# Side-chain replacements in a minibinder for dephospho-CoA kinase

The target is the GTP-dependent dephospho-CoA kinase of *Methanobrevibacter smithii*.

Target sequence: MLRLDAELNKDTISKLKKPLGKLYPHFEDAIEEIKSSEFLISVGDATFNNLTKYELYPDIGIIDNLIQRKNHNHEVIKAENILKAKNPAGTITDDLWETIGQAMKLSGDGNCHVIEVDGEEDLAVLPCILMASDETTILYGQPNEGLVLLKVCDAKDYAQNLIDTFIKE

Starting binder, the first template: MENLSPEERERIMSELVYDILASPASANREVVRRVARRHGLSMEEMAALIKRELFRHRWEIGYARYKARMAGEPFDAKGLEEVFREVFGNQ

A model of the two together, with the target as the first chain:
Amino acid sequence: MLRLDAELNKDTISKLKKPLGKLYPHFEDAIEEIKSSEFLISVGDATFNNLTKYELYPDIGIIDNLIQRKNHNHEVIKAENILKAKNPAGTITDDLWETIGQAMKLSGDGNCHVIEVDGEEDLAVLPCILMASDETTILYGQPNEGLVLLKVCDAKDYAQNLIDTFIKE
Amino acid sequence: MENLSPEERERIMSELVYDILASPASANREVVRRVARRHGLSMEEMAALIKRELFRHRWEIGYARYKARMAGEPFDAKGLEEVFREVFGNQ
């Protein structure tokens, strides 16, 4: 398990408060770039909801409140395409790494696969960057700032440098 | 390659990833050639297979890097895309 420590990782925590990619203050402005993606991962409930409002579906969606998602997107998300992972706040667990890998192994079939996280899902962006193909687009919400869009090829080295500073437990 | 079943594609790619992880990074060209020969694939067919299956198998090397870090072990393997570029060049 990897963990951020409030004292030992102040620099890393500060860097994670800045967007890892291009910031779109308004979701609508990113739609054309989102549509051009070859493989799409969304992290966060709001990001997933915004995609589905525009009838866009990620190949992998990582969220923490599937019940609200099910009521809105039941016909798109099959029970067999829902995976579960435990990830306490400020951590990246083995379970999260393994579940993301499994979602990638199952993906590319035209269906949306969803990982329901028990805990917090926002640090999942880092294992996604480190395990996804170079052509993958990752979307996540920056609180009170908008949507962040990144390409794995552009973020891989930076994400590796960040994750190397985490405390191994 | 067009005659390979999904199960055969998965088996070949799993062997490729395993052999990449089990070999020094300097041996990647020979590893790819050996896997292709073992399964009766031309190098052109092997390149097409790797491109087709990249999304499903790229994660395995990234996860192996994480596991090696958690075990305190050195990790030398290159990512699957990097291996592809090394062996087949740009395309």

Every structure and every effect on binding described here is computed, not measured.

## 1. Positions 54, 69 and 81

In binder helix 3, Leu54 rests on target Ser133, and Arg69 hydrogen-bonds to the target backbone around Asp164. In helix 4, Glu81 meets target Ser133 and Asp134. How would you rate lysine in place of Leu54, histidine in place of Arg69 and aspartate in place of Glu81, all together?

Beneficial, most likely: the predicted gain is large, and this mutant becomes the template. Lys54 forms salt bridges with target Glu38 and Glu135, His69 lies against target Asp164 and Lys168, and Asp81 keeps a hydrogen bond to the backbone of target Asp134. Since the replacements come together, none can take sole credit.

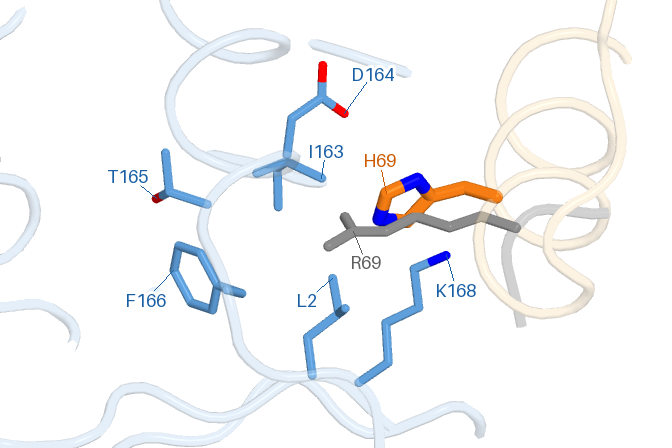
Histidine (orange) in place of Arg69 (gray), with target residues in blue, including Ile163, Asp164 and Lys168. Throughout, dashed lines are the polar contacts of just the one model drawn; the text goes by what most predictions agree on, which may be fewer bonds.

## 2. Position 18

Tyr18, in binder helix 1, makes no lasting contact with the target. How would you characterise the effect of arginine in its place?

Neutral: predicted binding is essentially unaltered, and the template stays. Arg18 makes no lasting contact either, which probably explains the indifference.

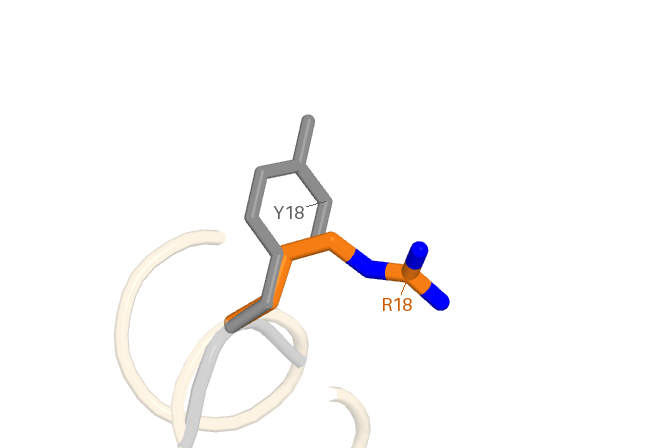
Arginine in place of Tyr18, with no target residue near enough to show.

## 3. Position 69

Binder His69 touches target Asp164 and Lys168, and its backbone hydrogen-bonds to the latter. Would you expect serine in place of His69 to loosen the binder's hold?

No, the modelled hold is about the same, and histidine is kept. Serine gives up the packing but retains the backbone bond and adds its own hydrogen bond to target Lys168, which may compensate.

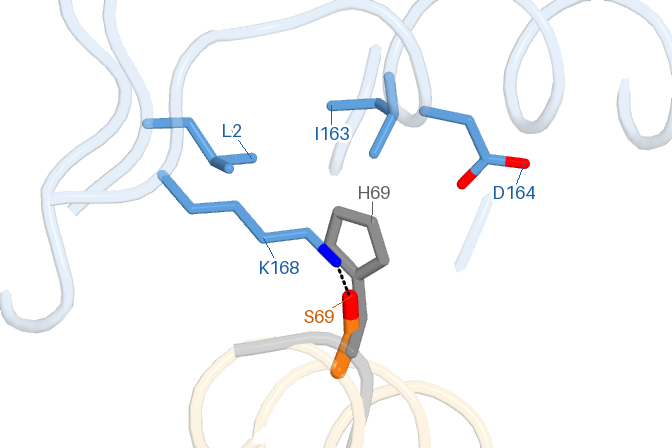
Serine in place of His69, near target Asp164 and Lys168.

## 4. Positions 69, 72 and 81

Binder His69 sits against target Asp164 and Lys168, Gly72 in the following loop grazes that lysine, and binder Asp81 meets target Asp134. How would you rate aspartate in place of His69, glutamine in place of Gly72 and threonine in place of Asp81?

Harmful, most likely: predicted binding falls sharply, and the template stands. The mutant cannot be placed reliably on the target, so contacts offer no explanation. Asp69 might repel target Asp164, or the loop might need glycine's flexibility, but neither replacement is tested alone.

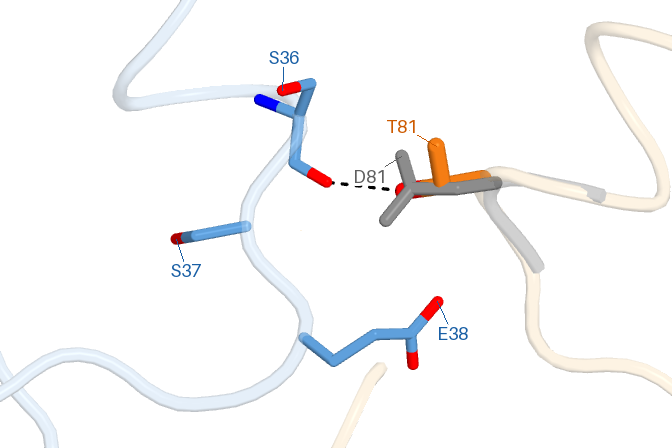
Threonine in place of Asp81, with the old binder overlaid on the new pose, near target Ser36, Ser37 and Glu38.

## 5. Position 66

Tyr66, in binder helix 3, nestles against target Leu2, Asp94 and Trp97 and hydrogen-bonds to Asp94. What effect would tryptophan in place of Tyr66 have?

A very unfavourable one: computed binding suffers greatly, so tyrosine stays. Tryptophan still touches target Asp94 and Trp97 but loses Leu2 and the hydrogen bond. The site seems to suit tyrosine's particular shape and hydroxyl group better than a larger ring.

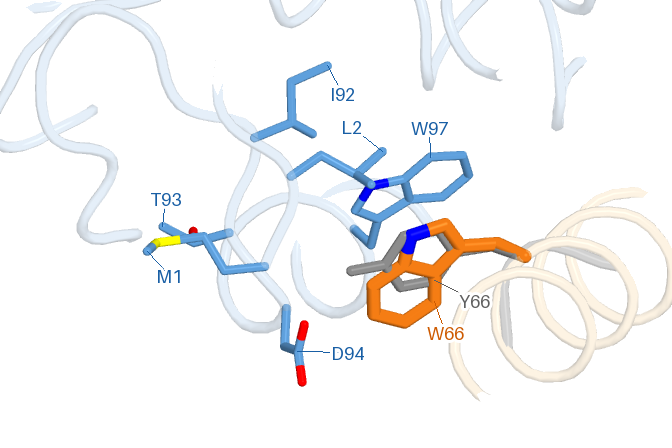
Tryptophan in place of Tyr66, beside target Leu2, Asp94 and Trp97.

## 6. Position 70

Met70, in binder helix 3, lies against Met1, Leu2 and Lys168, where the two ends of the target chain meet. Would you expect tryptophan in place of Met70 to loosen the hold?

Yes, it is predicted to loosen greatly, and the mutant is set aside. No dependable arrangement of the complex emerges. Perhaps the bulky, rigid ring cannot fit where flexible methionine does.

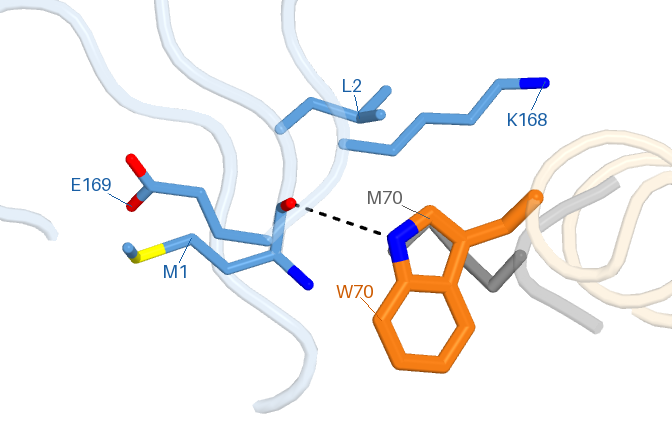
Tryptophan in place of Met70, with target Met1, Leu2, Lys168 and Glu169.

## 7. Position 70

Binder Met70 presents a nonpolar chain to target Met1, Leu2 and Lys168. How would you rate glutamine in its place?

Harmful, most likely, with a large predicted loss, so methionine remains. Glutamine touches target Met1 and hydrogen-bonds to its backbone, but lets go of Leu2 and Lys168. As the side chains are similar in size, this suggests that nonpolar packing is worth more here than the added bond.

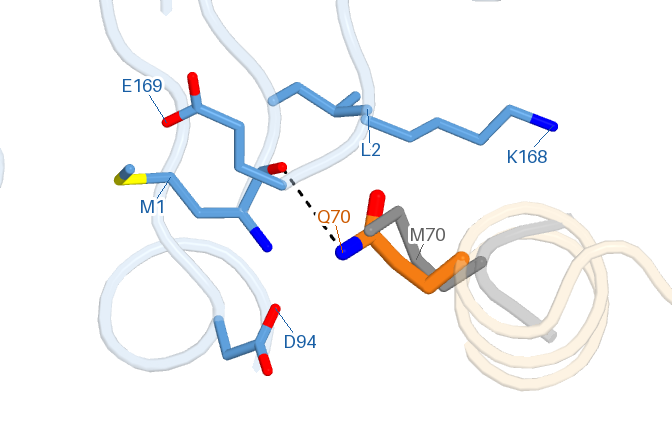
Glutamine in place of Met70, near target Met1, Leu2 and Lys168.

## 8. Position 54

Binder Lys54 forms salt bridges with target Glu38 and Glu135. How would you characterise the effect of isoleucine in place of Lys54?

Favourable: predicted binding improves, and this mutant is the new template. Isoleucine trades the bridges for contact with target Ser133, while binder Arg58 gains contacts with target Leu130 and Ala132. Salt bridges often barely repay the cost of stripping water from their charges, so a compact nonpolar side chain may serve better here.

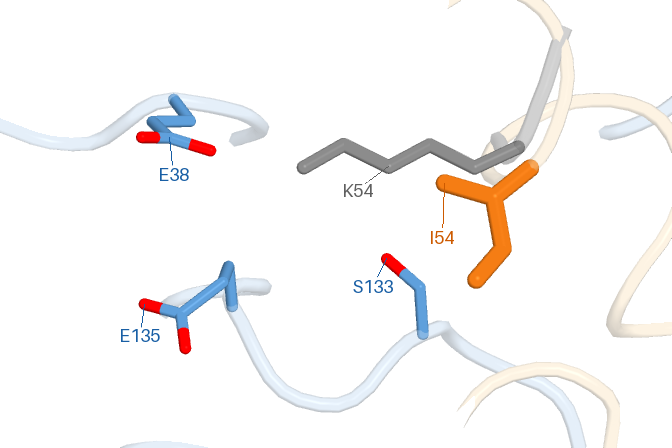
Isoleucine in place of Lys54, near target Glu38, Ser133 and Glu135.

## 9. Position 81

Binder Asp81 touches target Ser133 and Asp134, bonding to the latter's backbone despite their like charges. Would you expect glutamate in place of Asp81 to loosen the hold?

No, the computed hold hardly changes, and aspartate is retained. Glutamate keeps those contacts and also nears target Glu135, while binder Arg85 loses its salt bridge to target Asp134. Either length of acid appears acceptable.

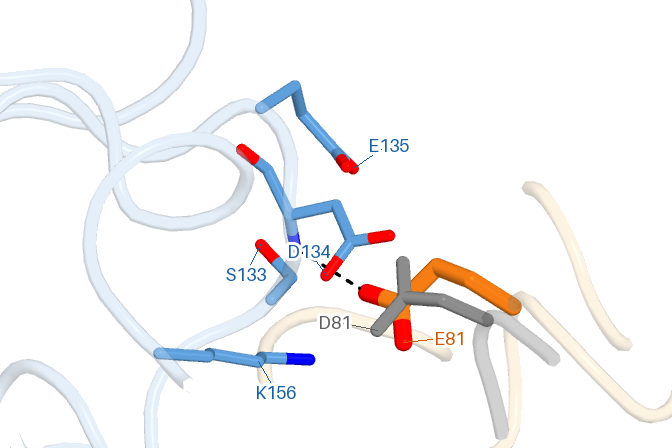
Glutamate in place of Asp81, beside target Ser133, Asp134 and Glu135.

## 10. Position 66

Binder Tyr66 contacts target Leu2 and Trp97 and hydrogen-bonds to target Asp94. How would you rate glycine in place of Tyr66?

Harmful, most likely: predicted binding is far weaker, and the template is unchanged. The binder has no trustworthy placement on the target. Glycine removes the whole side chain and tends to destabilise helices, and either effect could contribute.

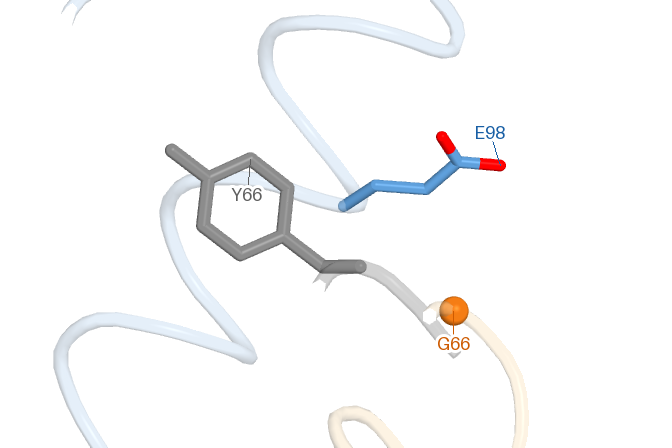
Glycine in place of Tyr66, with the old binder overlaid on the new pose, near target Glu98.

## 11. Position 70

Binder Met70 still rests on target Met1, Leu2 and Lys168. What effect would tyrosine in place of Met70 have?

An unfavourable one: modelled binding suffers, and methionine is kept. Tyrosine touches target Met1, Lys168 and Glu169 and hydrogen-bonds to the backbones of Met1 and Glu169. Like glutamine, it loses target Leu2, and the new polar bonds apparently do not make up for methionine's fit.

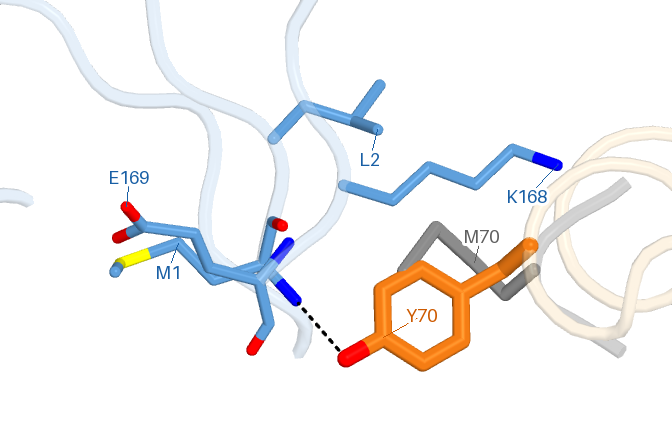
Tyrosine in place of Met70, with target Met1, Leu2, Lys168 and Glu169.

## 12. Position 18

In the present template, Tyr18 still has no persistent contact with the target. Would you expect arginine in its place to loosen the hold?

No, it is predicted to tighten slightly, and Arg18 is carried forward. The contacts do not explain this, since arginine gains none. The same replacement is neutral in mutant 2, so the small benefit may not be general.

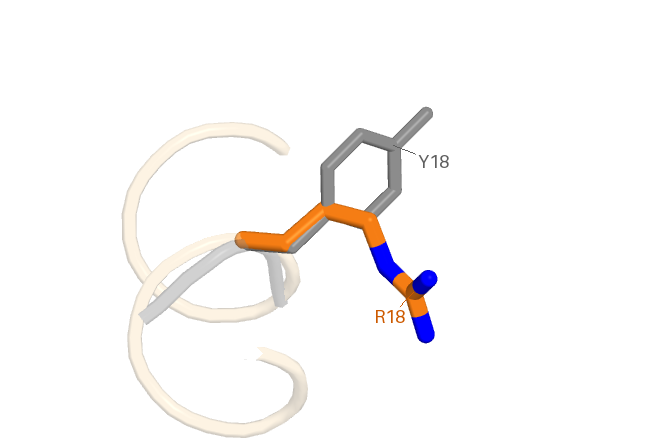
Arginine in place of Tyr18, with no target residue close enough to draw.

## 13. Position 58

Arg58, in binder helix 3, hydrogen-bonds to the backbones of target Leu130 and Ala132, touches target Ser133 and lies near target Lys156. How would you rate asparagine in place of Arg58?

Mildly beneficial, most likely: the slight predicted gain makes this the template. Asparagine bonds to the backbones of target Met131 and Ala132, and may help by removing a positive charge near target Lys156. Elsewhere, binder Phe55 reaches target Ile41 and Ile60, and binder Glu10 pairs with target Lys105.

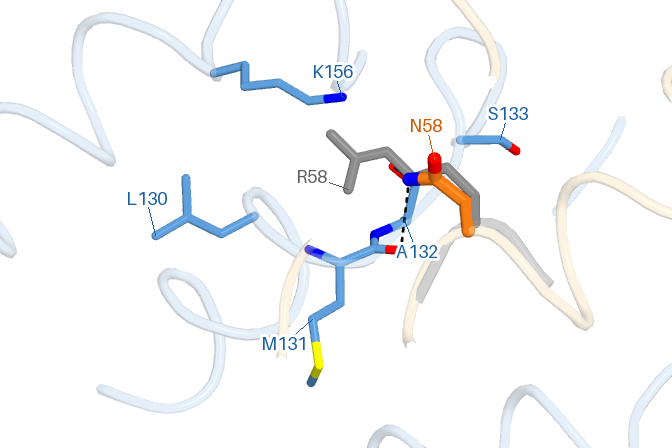
Asparagine in place of Arg58, near target Met131, Ala132 and Lys156.

## 14. Position 59

Trp59, in binder helix 3, covers target Gly101, Met104, Lys105 and Met131, sharing a backbone hydrogen bond with Met131. How would you characterise the effect of tyrosine in place of Trp59?

Neutral: expected binding is about the same, and tryptophan stays. Tyrosine preserves all those contacts, so either ring seems to fill the site. Binder Arg65 gains a hydrogen bond to target Gln160, while binder Glu10 loses its salt bridge.

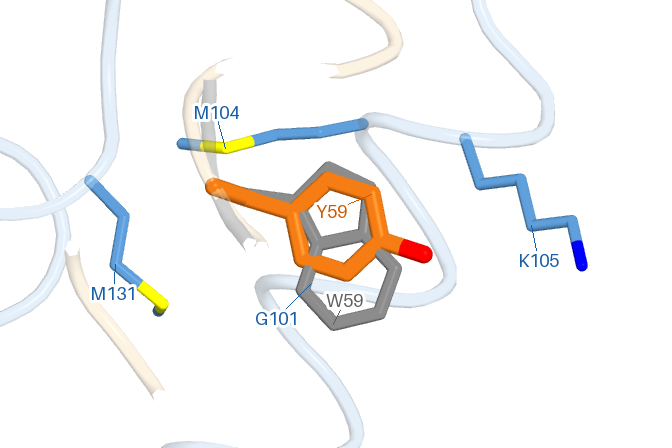
Tyrosine in place of Trp59, beside target Gly101, Met104, Lys105 and Met131.

## What this target wants from a binder

The best design overall is mutant 13, predicted to bind far better than the start, with a confidently modelled interface. It carries the replacements Arg18, Ile54, Asn58, His69 and Asp81.

Final sequence: MENLSPEERERIMSELVRDILASPASANREVVRRVARRHGLSMEEMAALIKREIFRHNWEIGYARYKAHMAGEPFDAKGLDEVFREVFGNQ

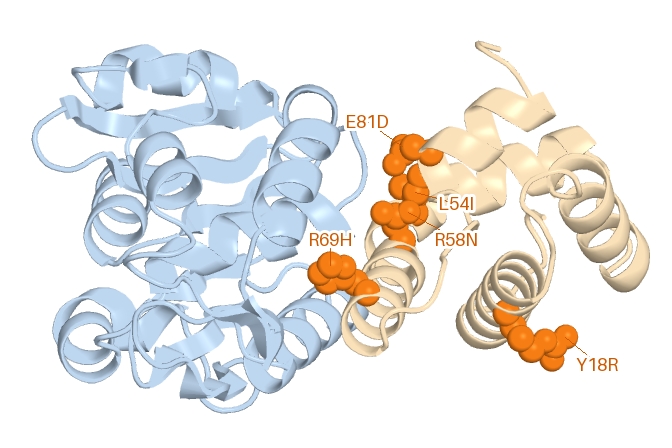
The final complex, with the target pale blue, the binder pale orange and side chains that differ from the start as orange spheres.

Binder helix 3 carries most of the interface. The predictions favour tyrosine at 66, bonded to target Asp94, and flexible, nonpolar methionine at 70, with both touching target Leu2. Tryptophan and tyrosine serve about equally at 59. Binder Phe55 and Tyr63 add aromatic packing, though neither is varied.

Along the target loop around Ser133, the predictions favour isoleucine over lysine at binder position 54 and, slightly, asparagine over arginine at 58, while either acid suits 81. Elsewhere, histidine or serine works at 69, and arginine at 18 offers little at best.

They argue against glycine or tryptophan at 66, against tryptophan, glutamine or tyrosine at 70, and against combining Asp69, Gln72 and Thr81 in the binder. At both 54 and 70, nonpolar packing is predicted to outdo added polar bonds.